The target was a PIN domain-containing protein from Alphaproteobacteria.

Target sequence: MRHLLLDTHAWAWSMTADIRLSATAIAAIEQAETVSISAISLFEIGQKVRFGKWPEMAPFLDQLIPLAKEQGGRLLEVSLETSLLAATLAWDHRDPFDRIIAATAITRGLQLISTDSGFAALAVMQKWPGLVW

Starting antibody Fv, numbered sequentially along each chain: VH: EVQLQESGPSLVKPSQTLSLTCSVTGDSIRGRYMSWIRKFPGNKLEYMGYIAIIKFKVYHPSLKSRISITRDTSKNQHYLQLSSVTTEDTATYYCANKPKEYWGEGTLVTVSA VL: DIVLTQSPATLSVTPGDSVSLSCRASQSIGINLHWYQQKSHESPRLLIKYARKSMSGIPSRFSGSGSGTDFTLSINSVETEDFGMYFCQQGYKLPFTFGGGTKLEIK

Modelled complex:
Amino acid sequence: MRHLLLDTHAWAWSMTADIRLSATAIAAIEQAETVSISAISLFEIGQKVRFGKWPEMAPFLDQLIPLAKEQGGRLLEVSLETSLLAATLAWDHRDPFDRIIAATAITRGLQLISTDSGFAALAVMQKWPGLVW
Amino acid sequence: EVQLQESGPSLVKPSQTLSLTCSVTGDSIRGRYMSWIRKFPGNKLEYMGYIAIIKFKVYHPSLKSRISITRDTSKNQHYLQLSSVTTEDTATYYCANKPKEYWGEGTLVTVSA
Amino acid sequence: DIVLTQSPATLSVTPGDSVSLSCRASQSIGINLHWYQQKSHESPRLLIKYARKSMSGIPSRFSGSGSGTDFTLSINSVETEDFGMYFCQQGYKLPFTFGGGTKLEIK
Repeated sequence: MRHLLLDTHAWAWSMTADIRLSATAIAAIEQAETVSISAISLFEIGQKVRFGKWPEMAPFLDQLIPLAKEQGGRLLEVSLETSLLAATLAWDHRDPFDRIIAATAITRGLQLISTDSGFAALAVMQKWPGLVW
Repeated sequence: EVQLQESGPSLVKPSQTLSLTCSVTGDSIRGRYMSWIRKFPGNKLEYMGYIAIIKFKVYHPSLKSRISITRDTSKNQHYLQLSSVTTEDTATYYCANKPKEYWGEGTLVTVSA
Repeated sequence: DIVLTQSPATLSVTPGDSVSLSCRASQSIGINLHWYQQKSHESPRLLIKYARKSMSGIPSRFSGSGSGTDFTLSINSVETEDFGMYFCQQGYKLPFTFGGGTKLEIK
């Protein structure tokens, strides 16, 4: 049984039916016991829409929270522990959104759905729950 | 070649439930965005809603209490149910497949006593 | 709901003419405006997405422009197969809405 965390793009692509969401990711999401989304993904979507960099997500912005709940998704706040781990994680990856996502996966024990192969480097960590793609 | 075909009754009585099927050939509906759109007399189009990849559903707010969009991937079909219909629901109903932007030919449904 | 107003309602032209179809939004929608064509007895077809991006296989005589509230679909040198209905659709805010359409017809 799988307990999943969607990265920001995987969640967005599930809402817009983007072909970039892989068949493996779709199957994992359909079979998962729980599917979680980080509060940082709400911020990332909102910021990119505001800057005009993600127009596909504009129609969902006002409804992200209720839509996630209607899907049966778990919305996760970013805890103090997660915030500190994201900042100190021994991972050569600079994107703060991705670092918070990785830290959330570790602190909550959730397998990550992400197309970003950069997360694969975290497999050396004992507490890394895994990357599904 | 991908083709979408709507099917169902052409006449429905007020207060009944309108049930339509969208049959897809030439491609799998798994992992596809499927929408229902209707065209009223006078050429007014209304986007009724859609079902996305992970059973994510978005409905027009005015229809939310009486609409259901579902699918059966084993039959490669999408379904529309609209309950408690009135004569104002008389329209041509289309299904549409994204991201390839295929539309069915449409089916006229008349709601009349 | 965001209202899209298309003008003119009907546009009568001779093949070879160049035309512009207008779509005005009731509030700013950025570039989240899409154009569809529907010929008689055919299904709608997406021509332009995000105001300016032509879909694969769409003739180069079709182009889109605009942002915010004012959008234009241009057809440079209309051909006989271009006659039919044209609809704009906004994808900026739920519920998604369509304009009332412009009929492009032979003079």

All structures and outcomes here were computed rather than measured, with each effect resting on a model's assessment of the predicted interface.

The first design made the mutation VH I54L in CDR-H2, and predicted affinity stayed about the same. Isoleucine had rested against target I29, and leucine kept that contact while also reaching Q71. These similarly sized hydrophobic side chains appeared interchangeable here, and the starting design remained the current lead.

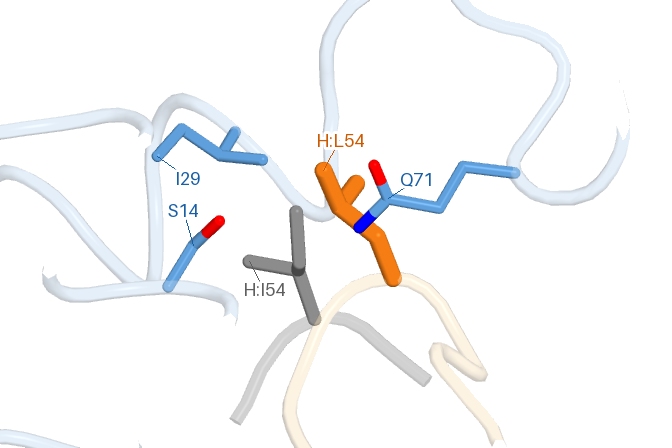
VH I54L near target S14, I29 and Q71, with the old side chain in gray, the new one in orange and target residues in blue. Here and below, any dashes link polar atoms that lie close in one sampled model; the text follows the consensus of the predictions, so the two can differ.

With VL Y50I in CDR-L2, predicted affinity fell. The tyrosine had lain against target P55, whereas isoleucine found no stable partner. Aromatic rings stack well on proline, and the shorter, branched side chain probably could not supply that surface. Tyrosine stayed.

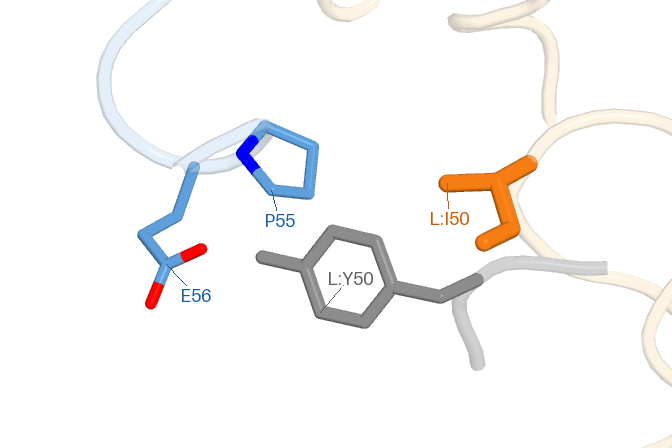
VL Y50I with target P55 and E56.

VH V58K, in CDR-H2, ranked far worse and was dropped. Valine had only grazed target F60, yet with lysine the complex could no longer be modelled with confidence. No new contacts could be read, but a long, charged side chain may have fitted poorly beside this hydrophobic patch.

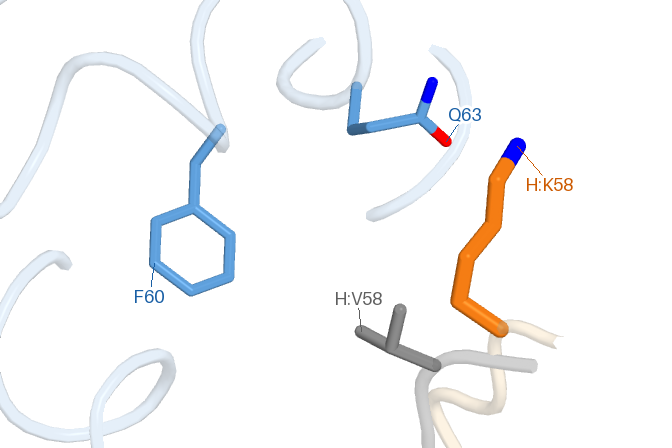
VH V58K beside target F60 and Q63.

The design carrying VL G30R in CDR-L1 outperformed the current lead in silico. Glycine had made no lasting contact. Arginine hydrogen-bonded to the backbone of target V49 and R50 and lay against R50, likely because its long side chain could carry hydrogen-bond donors to carbonyls at the end of a helix. Elsewhere, VH R30 gained contact with target I26, and VH R32 with target I19. This design became the current lead.

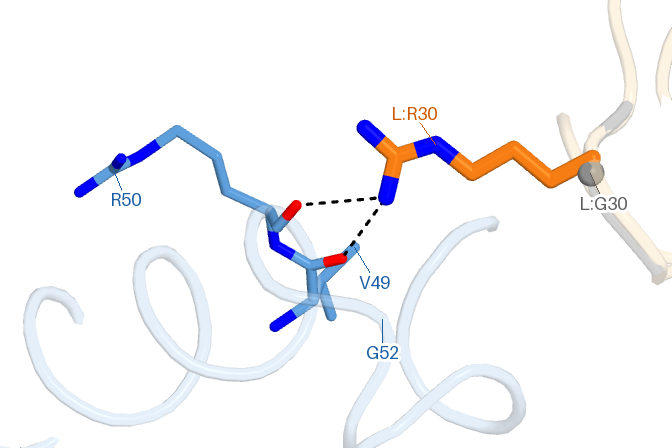
VL G30R with target V49, R50 and G52.

VH R32K, in CDR-H1, left predicted affinity essentially unchanged. Arginine had leaned on target I19, while lysine merely brushed A17. VH P99 picked up contact with I19, which may have compensated. The mutation was not kept.

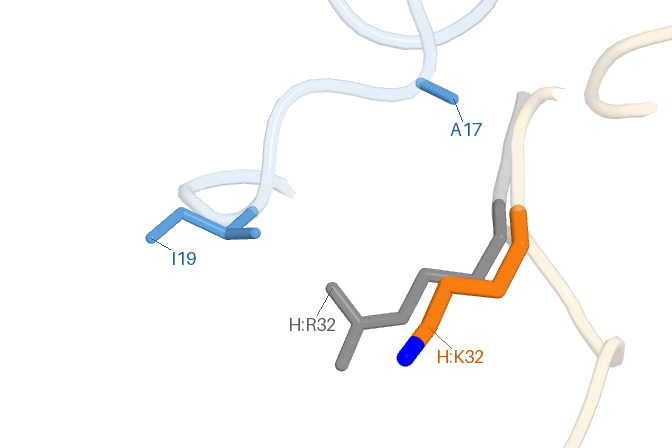
VH R32K near target A17 and I19.

Together, VH K55R and VH F56H in CDR-H2 underperformed in silico. Position 55 went from no stable contact to a faint one with target Q71. Phenylalanine at 56 had nestled among target M15, F60, L67 and Q71, but histidine retained only L67. The hydrogen bond from VH Y50 to the target M15 backbone also disappeared, as did the contact of VH R32 with target I19. A smaller, more polar ring on a largely hydrophobic surface was the likelier cause, although neither mutation was tested alone. Both were discarded.

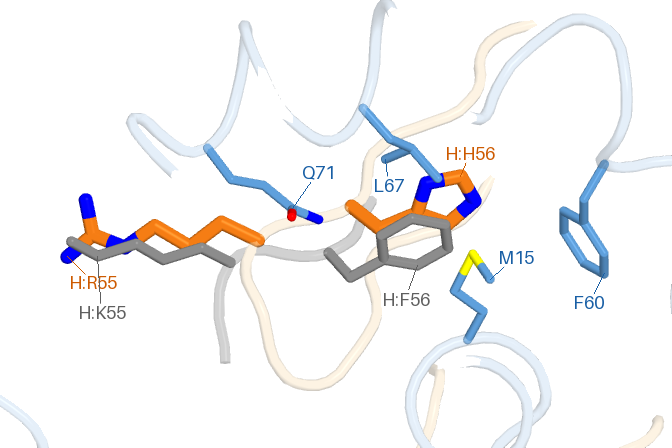
VH F56H and K55R with target M15, F60, L67 and Q71.

VH R32N ranked about level with the current lead, which stood. Like lysine, asparagine gave up target I19 and just grazed A17, and this time VH Y33 gained contact with target T16. Neither the length nor the charge of position 32 seemed essential in this background.

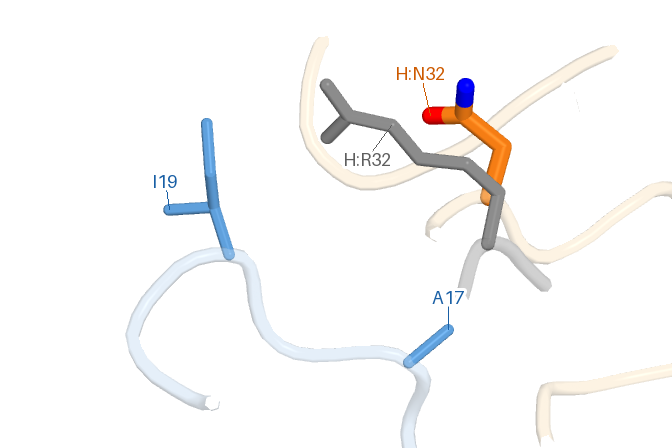
VH R32N near target A17 and I19.

Predicted affinity rose when VH I29R in CDR-H1 was combined with VL L94F in CDR-L3. The isoleucine had lacked a steady target partner, whereas arginine hydrogen-bonded to the backbone of target I19 and ran alongside A23 and I26. Phenylalanine preserved leucine's contacts with target P59 and F60 and extended to Q63, as suits a larger hydrophobic ring. CDR-H1 also rearranged: VH R30 left target I26 and E30 for I19, while VH R32 left I19 and took over the salt bridge to E30. Either mutation could have driven the gain, and both entered the current lead.

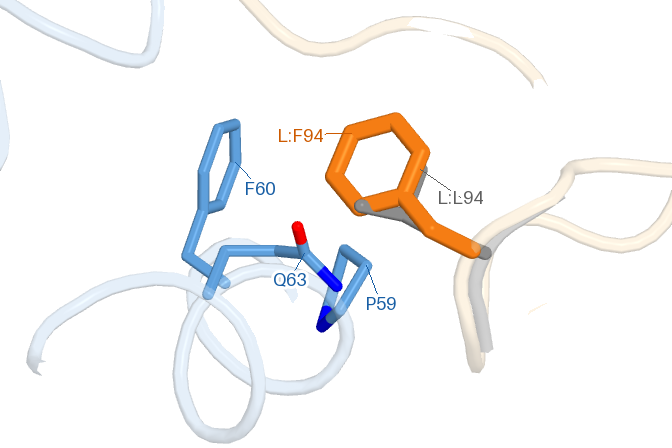
VL L94F with target P59, F60 and Q63.

Pairing VH I54F with the reversion VL R30G produced no clear change in predicted affinity. In the current lead, VH I54 lay against target S14 and V35. Phenylalanine spread across L6, W11, I29, V35, Q71 and G73, and its backbone hydrogen-bonded to Q71, which VH K55 now also contacted. Meanwhile, glycine lost the hydrogen bonds to target V49 and R50. Since VL R30 had helped on its own, a gain from the ring may have offset its removal. The pair was not adopted.

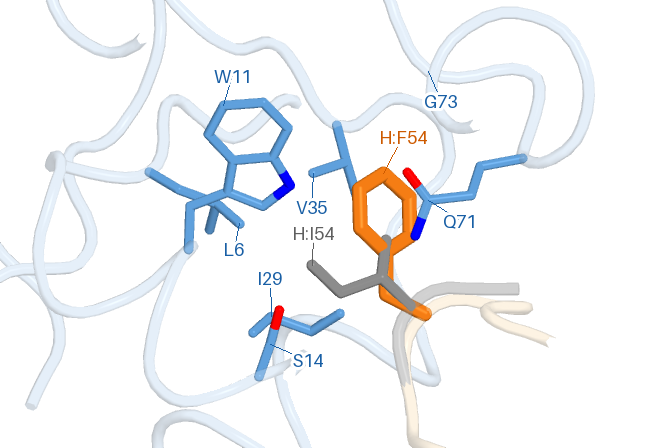
VH I54F among target L6, W11, S14, I29, V35, Q71 and G73.

VH I54T with VH P99T, the latter in CDR-H3, ranked worse and was set aside. Threonine at 54 traded firm contacts with target S14 and V35 for glancing ones with L6, S14, M15 and I29. Position 99 went from no steady contact to skimming target A17, and VH R30 lost target I19. A small polar residue plausibly underfilled the site that had accepted isoleucine, leucine and phenylalanine, though removing proline could also have loosened CDR-H3.

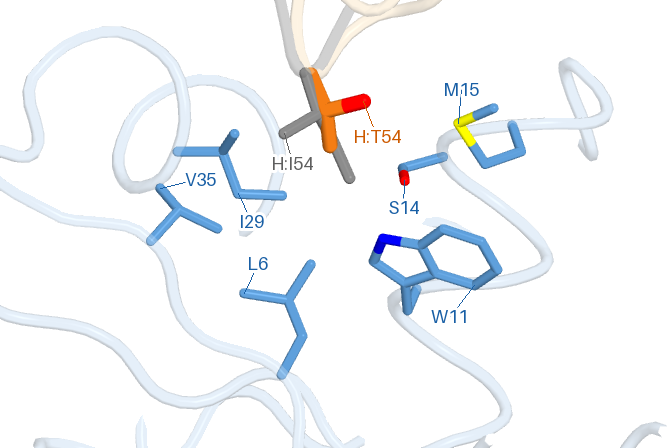
VH I54T among target L6, W11, S14, M15, I29 and V35.

For VH I53L in CDR-H2 plus VL G91S in CDR-L3, predicted affinity increased. Leucine maintained isoleucine's contacts with target S14 and I26 and added a backbone-to-backbone hydrogen bond with S14. Serine, like glycine, hardly reached target P59. VH I54 regained target I29, while VH R32 lost its nonpolar contact with target E30. Moving the side-chain branch away from the backbone may have let CDR-H2 settle closer, but a contribution from serine could not be excluded. Both mutations were carried forward.

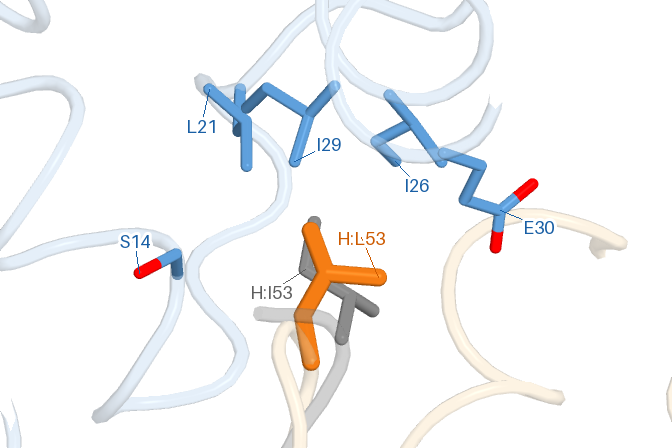
VH I53L with target S14, L21, I26, I29 and E30.

A design combining VH K98L in CDR-H3 with VL N32R in CDR-L1 underperformed by a wide margin in silico. Lysine had lightly touched target T16, A17 and I19, and leucine brushed only A17. Asparagine had both rested on target P55 and hydrogen-bonded to its backbone, whereas arginine lay against E56 instead. Further away, VH L53 lost its bond to target S14, VH F56 lost target F60, and VL R30 lost its bond to target V49. VH R32 and V58 gained contacts with target E30 and L67, respectively. Such scattered changes suggested that the Fv had shifted, perhaps because arginine was too long for the asparagine's site. Neither mutation could be blamed alone, and neither was kept.

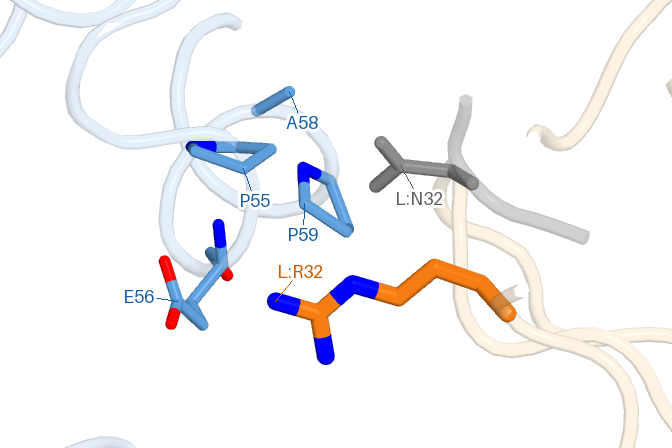
VL N32R with target P55, E56, A58 and P59.

The ranking hardly moved with VH R30M in CDR-H1 and VL I31Y in CDR-L1. Methionine covered target I19 as arginine had, suggesting that this contact needed a long nonpolar stretch more than a charge. Tyrosine gave up isoleucine's contact with target P55 at no evident net cost. The current lead was retained.

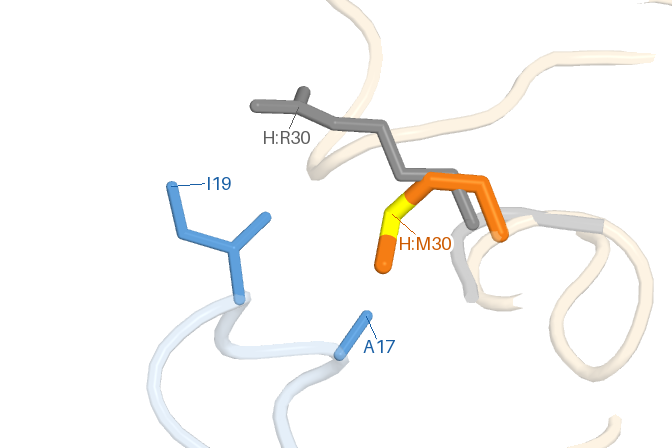
VH R30M near target A17 and I19.

Predicted affinity decreased with VL R30H and VL S91D, so neither was adopted. Histidine, probably too short, lost arginine's hydrogen bonds to the backbone of target V49 and R50. Aspartate stayed at the fringe of target P59, as serine had, but brought a charge near that nonpolar ring. VH Y50 also lost its hydrogen bond to target M15. Either mutation might have contributed.

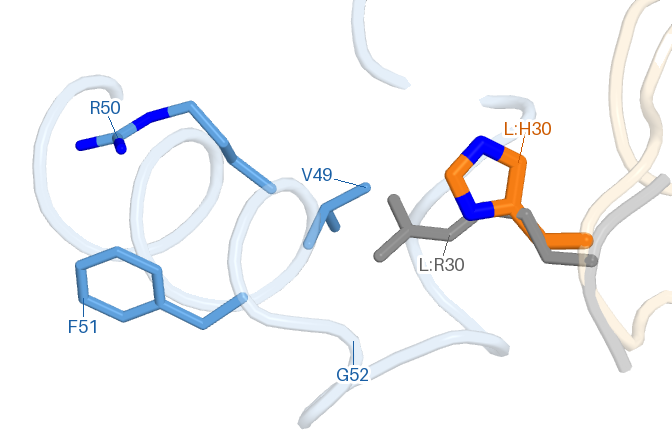
VL R30H with target V49, R50, F51 and G52.

VL I31V together with VL F94V ranked worse and was rejected. Valine at 31 preserved the contact with target P55, but valine at 94 only skimmed P59, where phenylalanine had covered both P59 and F60. Added contacts from VH R32, F56 and P99 to target E30, Q71 and A17, respectively, did not make up the difference. The loss of bulk at 94 was the more likely cause.

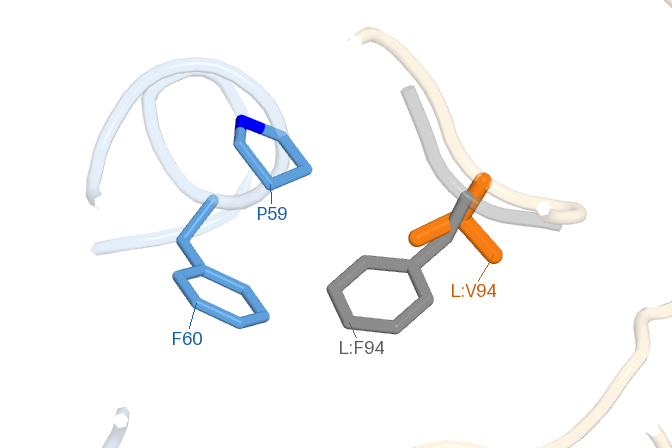
VL F94V beside target P59 and F60.

The best design overall carried VH I29R and I53L with VL G30R, G91S and L94F. It ranked far better than the start, and its interface was predicted with confidence.

Final sequence: VH: EVQLQESGPSLVKPSQTLSLTCSVTGDSRRGRYMSWIRKFPGNKLEYMGYIALIKFKVYHPSLKSRISITRDTSKNQHYLQLSSVTTEDTATYYCANKPKEYWGEGTLVTVSA VL: DIVLTQSPATLSVTPGDSVSLSCRASQSIRINLHWYQQKSHESPRLLIKYARKSMSGIPSRFSGSGSGTDFTLSINSVETEDFGMYFCQQSYKFPFTFGGGTKLEIK

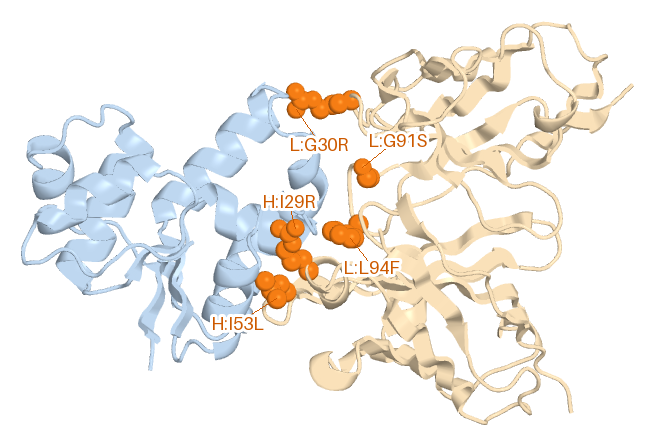
The final complex, with the target in pale blue, the binder in pale orange and side chains that differ from the start as orange spheres.

For this target, the predictions favored large hydrophobic side chains over the P59, F60 and L67 surface, supplied by VH Y50 and F56 and VL F94 and F96, along with an aromatic VL Y50 against target P55. Leucine at VH 53 and a sizeable hydrophobic residue at VH 54 suited the region around target S14, I26 and I29. They also favored hydrogen bonds to the target's backbone: long arginines at VL 30 for V49 and R50 and at VH 29 for I19, a compact VL N32 for P55, VH Y50 for M15, and the main chain of VH 53 for S14. VH 30, VH 32 and VL 31 appeared more tolerant, though VH 32 was varied only before it bridged to target E30.

The predictions argued most directly against lysine at VH 58 and isoleucine at VL 50. Evidence from paired mutations also cautioned against smaller or more polar residues at VH 54, VH 56 and VL 94, and against the combinations VL N32R with VH K98L and VL R30H with VL S91D.